The target is a bacterial flavodoxin-like domain-containing protein.

Target sequence: MFGKKKKALVIYHTKTGHTAEAAEAVARGLKAGKVDATVKSVSEARPDELEDYSIIAVGSPTRGARPARKVKSFIKGLDRKALKGKKATVFSAYAGFRGKATLRRLRRLLRRRGAKVVLRGVAVKAGAPLSLWKGPQASPEDVARLEELGRKLARKA

Starting minibinder sequence: MPPLAERKRAKREESARLRDRDLREFDEEFEEHVRENGPASPALRRAYRQDKRETVRESAKSLRGTLADEVEDERAYRAARRAA

The predicted pose of the binder on its target:
């Protein structure tokens, strides 16, 4: 119990780069909180490696108020208790409206796999509708919100 | 381990709290949109109604799975005690 360093995995999907940038901001916050944070896309992450991490953050672009299919498929492919004992949060990039809807769905997906969602998450406005073009970047203020999410997650771990 | 009935009650209460907070967030998000952009179109109002209905349905589905997990955990607990 004592002396074991906490490890976090920040998992994301991105099409135009905005959610990857958000994932890096969350990871910076975790590292500032002295957590060993690794960032991987859903195509890089493997379900079996999750047992190495006690902290999980999951990010997705918004697709019609929903997480991207690749993120949903990755989480739904896990065993029902695969995230038991892990503390988690979520983040998303959205254009237009309804940014919080994706966060709500991600939280439910993670809880269904056993995670304790300790922070409700951050949605940042970035990109273009349906990812039709790259679109505007998240504001520095929103990047700071993502970094603070990581710092808070480290404190709750 | 607390009795199964107690664990199930706690999960129902937690599910209801989480559902209700999500529904409040939908309402707050909608109100903020109207403040910033004016009256919502009929299509946007329909989308918010559908999202709220889906939230309720998904919450109920998730709770059923969570309660089934508690029953399975109880079975495993009793089996482990008998083997000890």
């Amino acid at each position: 119990m004592f002396g074991k360093k906490k490890k976090a995995l920040v998992i994301y999907h991105t099409k135009t780069g905005h959610t990857a940038e958000a994932a890096e901001a969350v990871a910076r916050g975790l590292k500032a909180g002295k957590v060993d944070a690794t960032v991987k896309s859903v195509s890089e992450a493997r379900p079996d490696e999750l047992e190495d991490y006690s902290i999980i953050a999951v990010g997705s672009p918004t697709r019609g108020a929903r997480p991207a299919r690749k993120v949903k498929s990755f989480i739904k492919g896990l065993d029902r208790k695969a995230l038991k004992g892990k503390k988690a949060t979520v983040f998303s990039a959205y254009a237009g409206f309804r940014g919080k809807a994706t966060l709500r769905r991600l939280r439910r997906l993670l809880r269904r796999r056993g995670a304790k969602v300790v922070l409700r998450g951050v949605a940042v406005k970035a990109g273009a509708p349906l990812s039709l073009w790259k679109g505007p970047q998240a504001s520095p203020e929103d990047v700071a919100r993502l970094e603070e999410l990581g710092r808070k997650l480290a404190r709750k771990a | 381990m607390p009795p199964l009935a107690e664990r199930k009650r706690a999960k129902r209460e937690e599910s209801a709290r989480l559902r209700d907070r999500d529904l409040r967030e939908f309402d707050e998000e909608f109100e903020e949109h109207v403040r910033e952009n004016g009256p919502a179109s009929p299509a946007l109002r329909r989308a918010y109604r559908q999202d709220k209905r889906e939230t309720v349905r998904e919450s109920a589905k998730s709770l059923r799975g969570t309660l089934a997990d508690e029953v399975e955990d109880e079975r495993a607990y009793r089996a482990a005690r008998r083997a000890a």

All structures and outcomes here come from computation, and none has been measured in an experiment.

## Mutant 1

What happens when D51A and E58P remove two acids from the binder's second helix?

Result: The mutant ranks lower than the starting design, which remains the incumbent. Neither can be placed reliably on the target, so contacts offer no explanation. Proline tends to disrupt helices, but either mutation could be responsible.

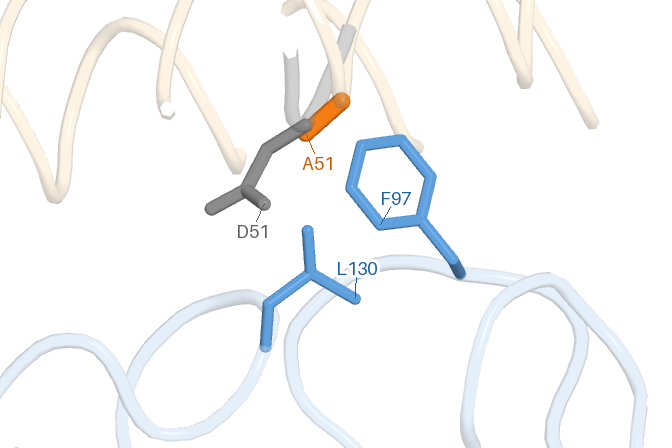
D51A near target Phe97 and Leu130, with the old binder laid onto the new pose, the old side chain gray, the new one orange and target residues blue. Here and below, any dashes link polar atoms that lie close in one sampled model; the text counts only contacts that most of the models share.

## Mutant 2

How does the binder fare with D22E in its first helix and D51Q in its second?

Result: The pair is predicted to diminish binding and is dropped. One acid grows longer and another becomes a neutral amide, but the binding arrangement is too uncertain to show what either does.

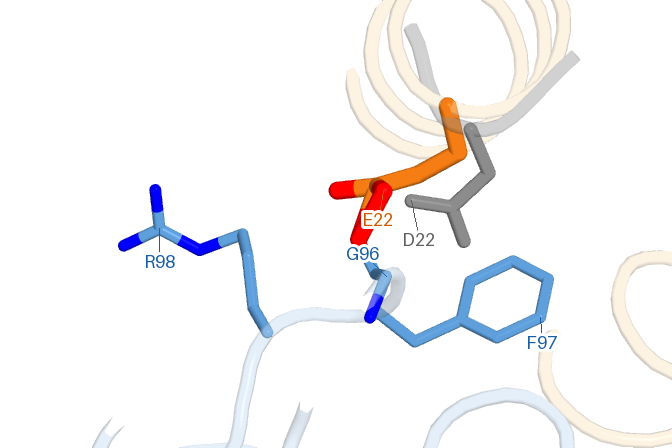
D22E near target Gly96, Phe97 and Arg98, with the old binder overlaid on the new pose.

## Mutant 3

What does E29Y, an aromatic ring in place of a first-helix acid, do?

Result: It ranks lower, so Glu29 stays. The lost negative charge may matter, although there is no dependable pose to confirm this.

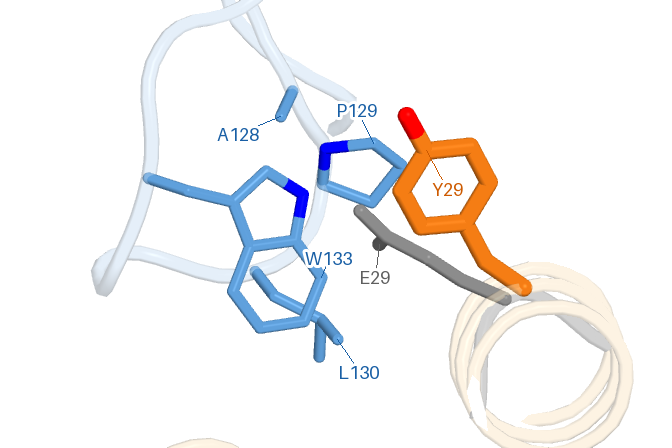
E29Y near target Ala128, Pro129, Leu130 and Trp133, with the old binder overlaid on the new pose.

## Mutant 4

What follows from L44I, which moves a hydrophobic side chain's branch point in the second helix?

Result: L44I is predicted to boost binding greatly, and this mutant becomes the incumbent. The binder now takes a well-defined position on the target. Its Ile44 makes no consistent target contact in this model, however, so direct contacts do not explain the gain.

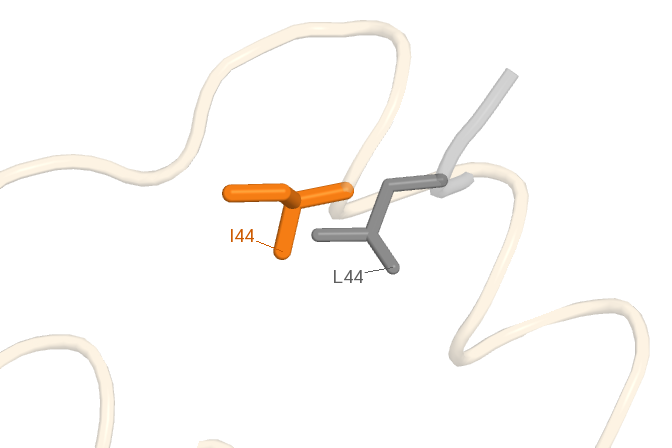
L44I, with no target residue near enough to draw.

## Mutant 5

What if E72G and D73H replace two neighboring acids late in the second helix?

Result: The ranking is essentially unchanged, and neither mutation is kept. Binder position 72 has no stable target contact either way, while His73 gives up Asp73's salt bridges to target Arg80 and Lys81. Other contacts shift too: binder Glu25 and Glu29 lose bridges to target Arg104, and binder Glu36 gains one to target Lys125. Gains may offset losses.

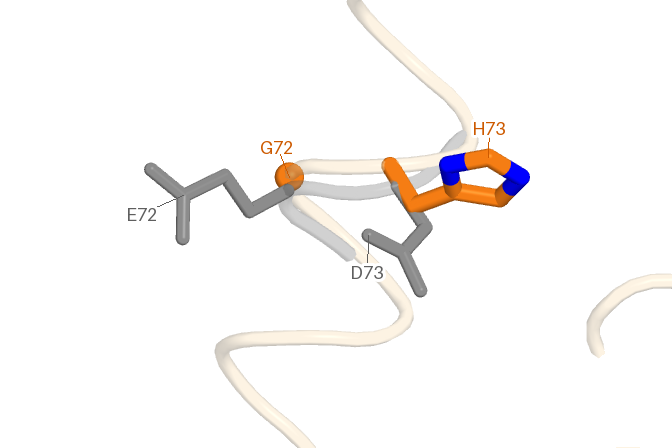
E72G and D73H, with the old binder overlaid on the new pose and no target residue near enough to draw.

## Mutant 6

How does R21E, a charge reversal in the first helix, compare?

Result: It ranks far higher and joins L44I in the incumbent. Binder Arg21 lies against target Arg120, bringing two positive charges together, whereas Glu21 forms a salt bridge with it. Relieving that repulsion with a modestly sized acid probably explains the gain, which comes despite a lost contact between binder Ser62 and target Arg108.

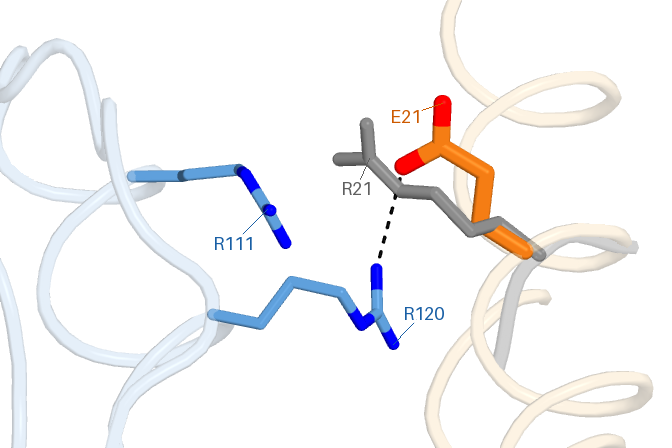
R21E with target Arg111 and Arg120.

## Mutant 7

What does E21W do at the same position?

Result: Predicted binding diminishes sharply, and Glu21 is retained. The incumbent has a salt bridge from here to target Arg120, while the mutant has no reliable pose at all. A bulky, uncharged ring appears poorly suited to this charged spot.

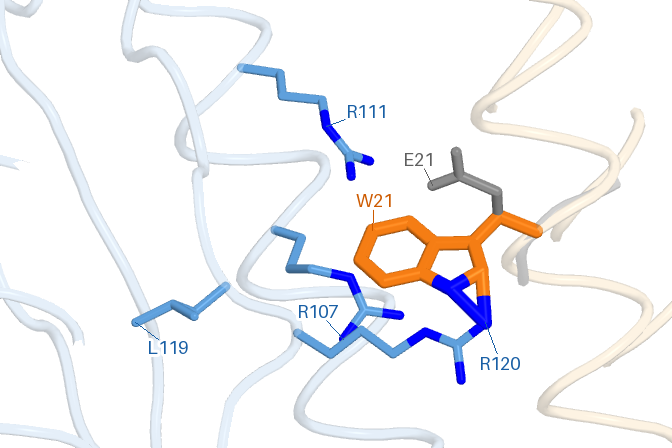
E21W with target Arg107, Arg111, Leu119 and Arg120.

## Mutant 8

What comes of T55V, which trades a hydroxyl for a methyl group in the second helix?

Result: The mutant ranks about level with the incumbent, so Thr55 stays. Binder Thr55 has a backbone hydrogen bond with target Arg108, whereas Val55 only grazes target Arg104 and Arg108. That bond seems to contribute little.

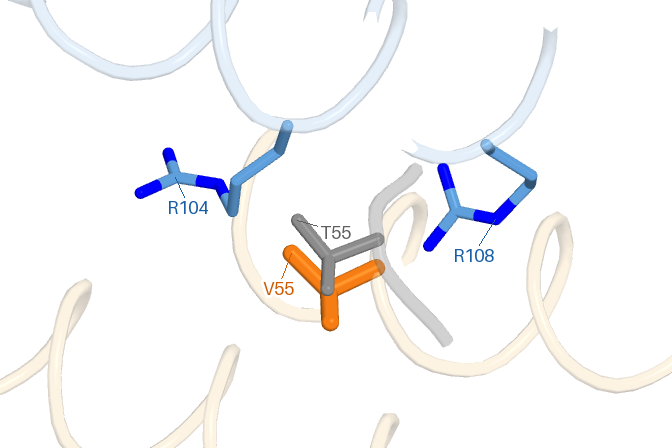
T55V with target Arg104 and Arg108.

## Mutant 9

What happens when F26V in the first helix and E54D in the second shrink two side chains?

Result: Together they are predicted to boost binding, and both enter the incumbent. Binder Val26 rests against target Arg104, as Phe26 does. Binder Asp54 keeps the salt bridge to target Arg105 but loses the one to Arg66.

Target Arg104 also gains packing from binder Glu25 and a salt bridge from binder Asp51. This fuller engagement may outweigh binder Tyr48 leaving target Phe97 and Arg98, and binder Arg57 approaching the like-charged target Arg66. Neither mutation can be credited alone.

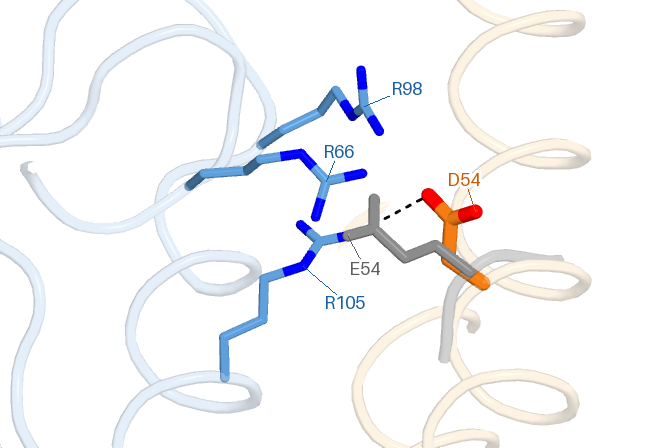
E54D with target Arg66, Arg98 and Arg105.

## Mutant 10

How does T66N, which puts an amide in the second helix, fare?

Result: Predicted binding holds steady, and Thr66 remains. Binder Asn66 hydrogen-bonds to target Arg112, which Thr66 only brushes. The new bond may do little more than replace bonds to water.

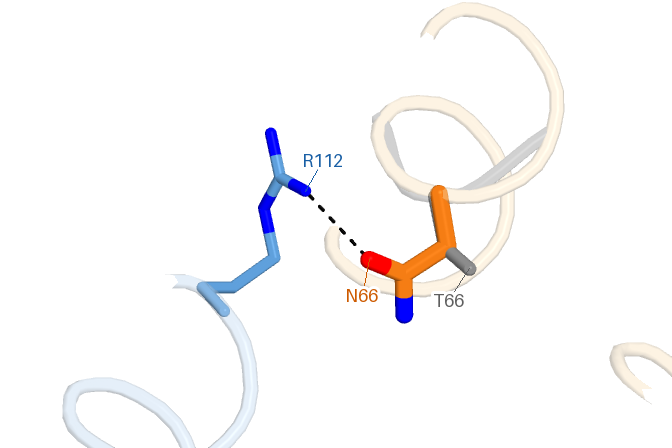
T66N with target Arg112.

## Mutant 11

What if E21D shortens a first-helix acid by one carbon?

Result: It ranks about the same, and the incumbent keeps Glu21. Binder Asp21 scarcely reaches target Arg120 and loses the salt bridge, while binder Tyr48 and Ser62 gain packing against target Phe97 and Arg108, respectively. These contacts may compensate, or avoiding positive charge and bulk here may matter more than the bridge itself.

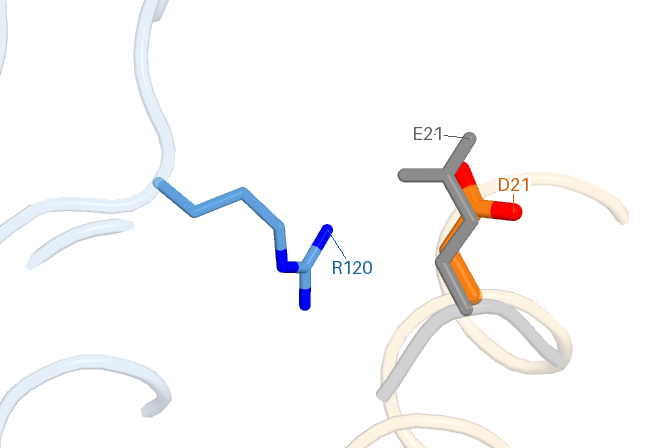
E21D with target Arg120.

## Mutant 12

What is the effect of D73E, a longer acid late in the second helix?

Result: The ranking hardly moves, so Asp73 stays. Binder Asp73 pairs with both Arg80 and Lys81 in a target loop, but Glu73 pairs only with Lys81. As in the mutant carrying His73, bridges from this position seem dispensable.

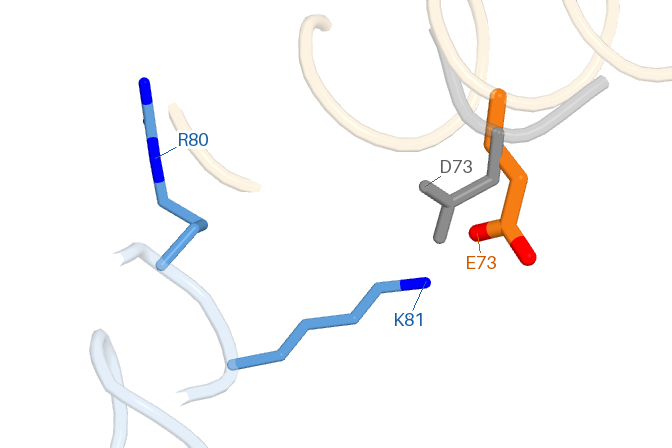
D73E with target Arg80 and Lys81.

## Mutant 13

How does the binder respond to G65D, an added acid in the second helix?

Result: No real change in binding is predicted, and the mutation is not kept. Binder Asp65 leans on target Arg112, which Gly65 hardly contacts. No salt bridge forms, which may be why the extra charge brings no benefit.

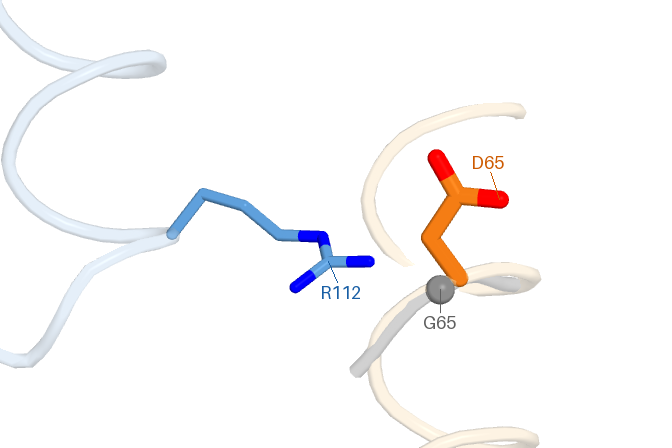
G65D with target Arg112.

## Mutant 14

What happens when D22W and E58W put a tryptophan in each helix?

Result: The mutant ranks far lower and is set aside. In the incumbent, Asp22 forms salt bridges with target Arg107, Arg108 and Arg120, and Glu58 with target Arg66, Arg105 and Arg108. With both replaced, the binder has no dependable pose. Lost charge pairing and added bulk are plausible causes, but each mutation's share is unknown.

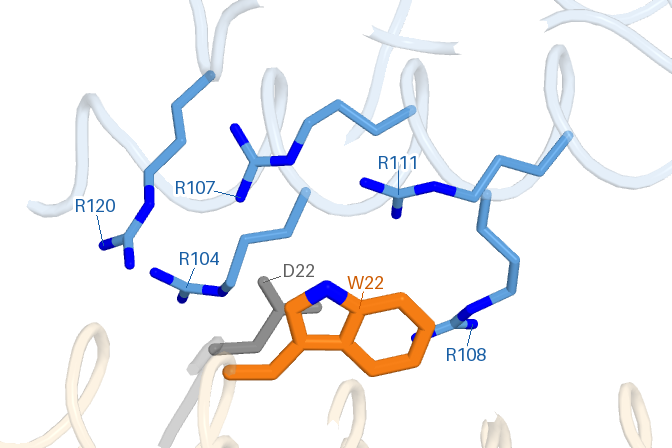
D22W with target Arg104, Arg107, Arg108, Arg111 and Arg120.

## Mutant 15

What about D22F and E58D, an aromatic ring and a shorter acid at those positions?

Result: This pair is predicted to diminish binding, so the incumbent stands. Binder Phe22 lies against target Arg104 and Arg108 but cannot make Asp22's salt bridges. Binder Asp58 still touches target Arg108, yet bridges only to Arg105. Nearby packing also shifts, with binder Val26 leaving target Arg104. Packing appears a poor substitute for charge pairing here, though neither mutation is tested alone.

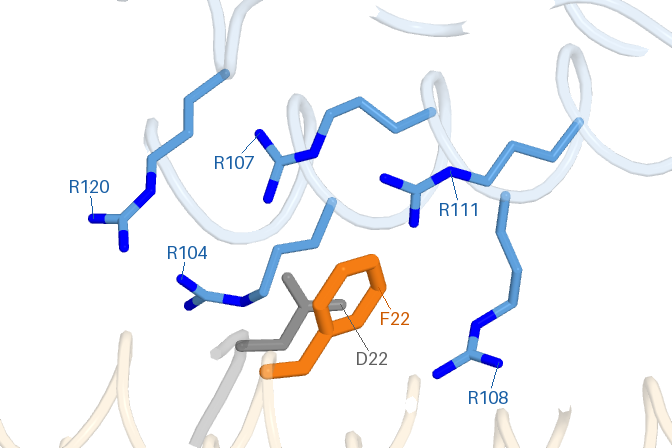
D22F with target Arg104, Arg107, Arg108, Arg111 and Arg120.

## Which design ranks highest?

Mutant 9, carrying R21E, F26V, L44I and E54D, is the overall best and ranks far higher than the start.

Its sequence: MPPLAERKRAKREESARLRDEDLREVDEEFEEHVRENGPASPAIRRAYRQDKRDTVRESAKSLRGTLADEVEDERAYRAARRAA

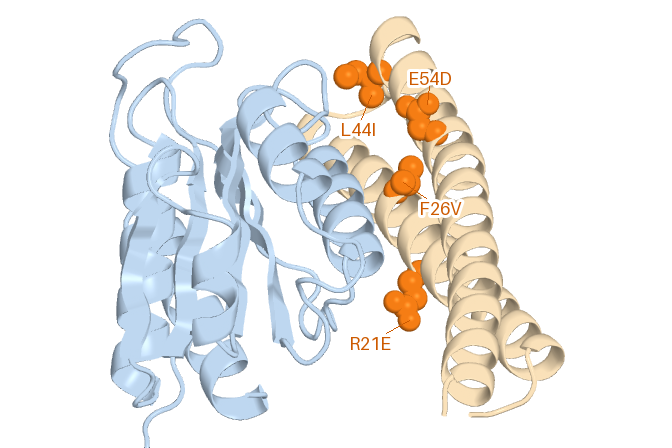
The whole final complex, with the target pale blue, the binder pale orange and the side chains that differ from the start as orange spheres.

## What does this target want from a binder?

The predictions favor acidic side chains facing the target's arginine-rich helix and nearby loops. Binder Asp22, Glu25 and Glu58 sit at the heart of this network, each pairing with several arginines. Binder Glu29 and Asp51 add salt bridges to target Arg104, and Asp54 to target Arg105. At binder position 21, opposite target Arg120, either glutamate or aspartate serves.

Among the binder's hydrophobic residues, the predictions favor isoleucine over leucine at position 44. In the final model, Ile44 joins binder His33 and Ala47 against target Phe97. Binder Val26, against target Arg104, is favored in combination with Asp54. The changes tried at binder positions 55, 65, 66, 72 and 73 make little difference, even when they add a contact.

The predictions disfavor arginine or tryptophan at binder position 21 and the paired replacements tried for Asp22 and Glu58. In the starting design, they also disfavor E29Y and both double mutants that remove Asp51.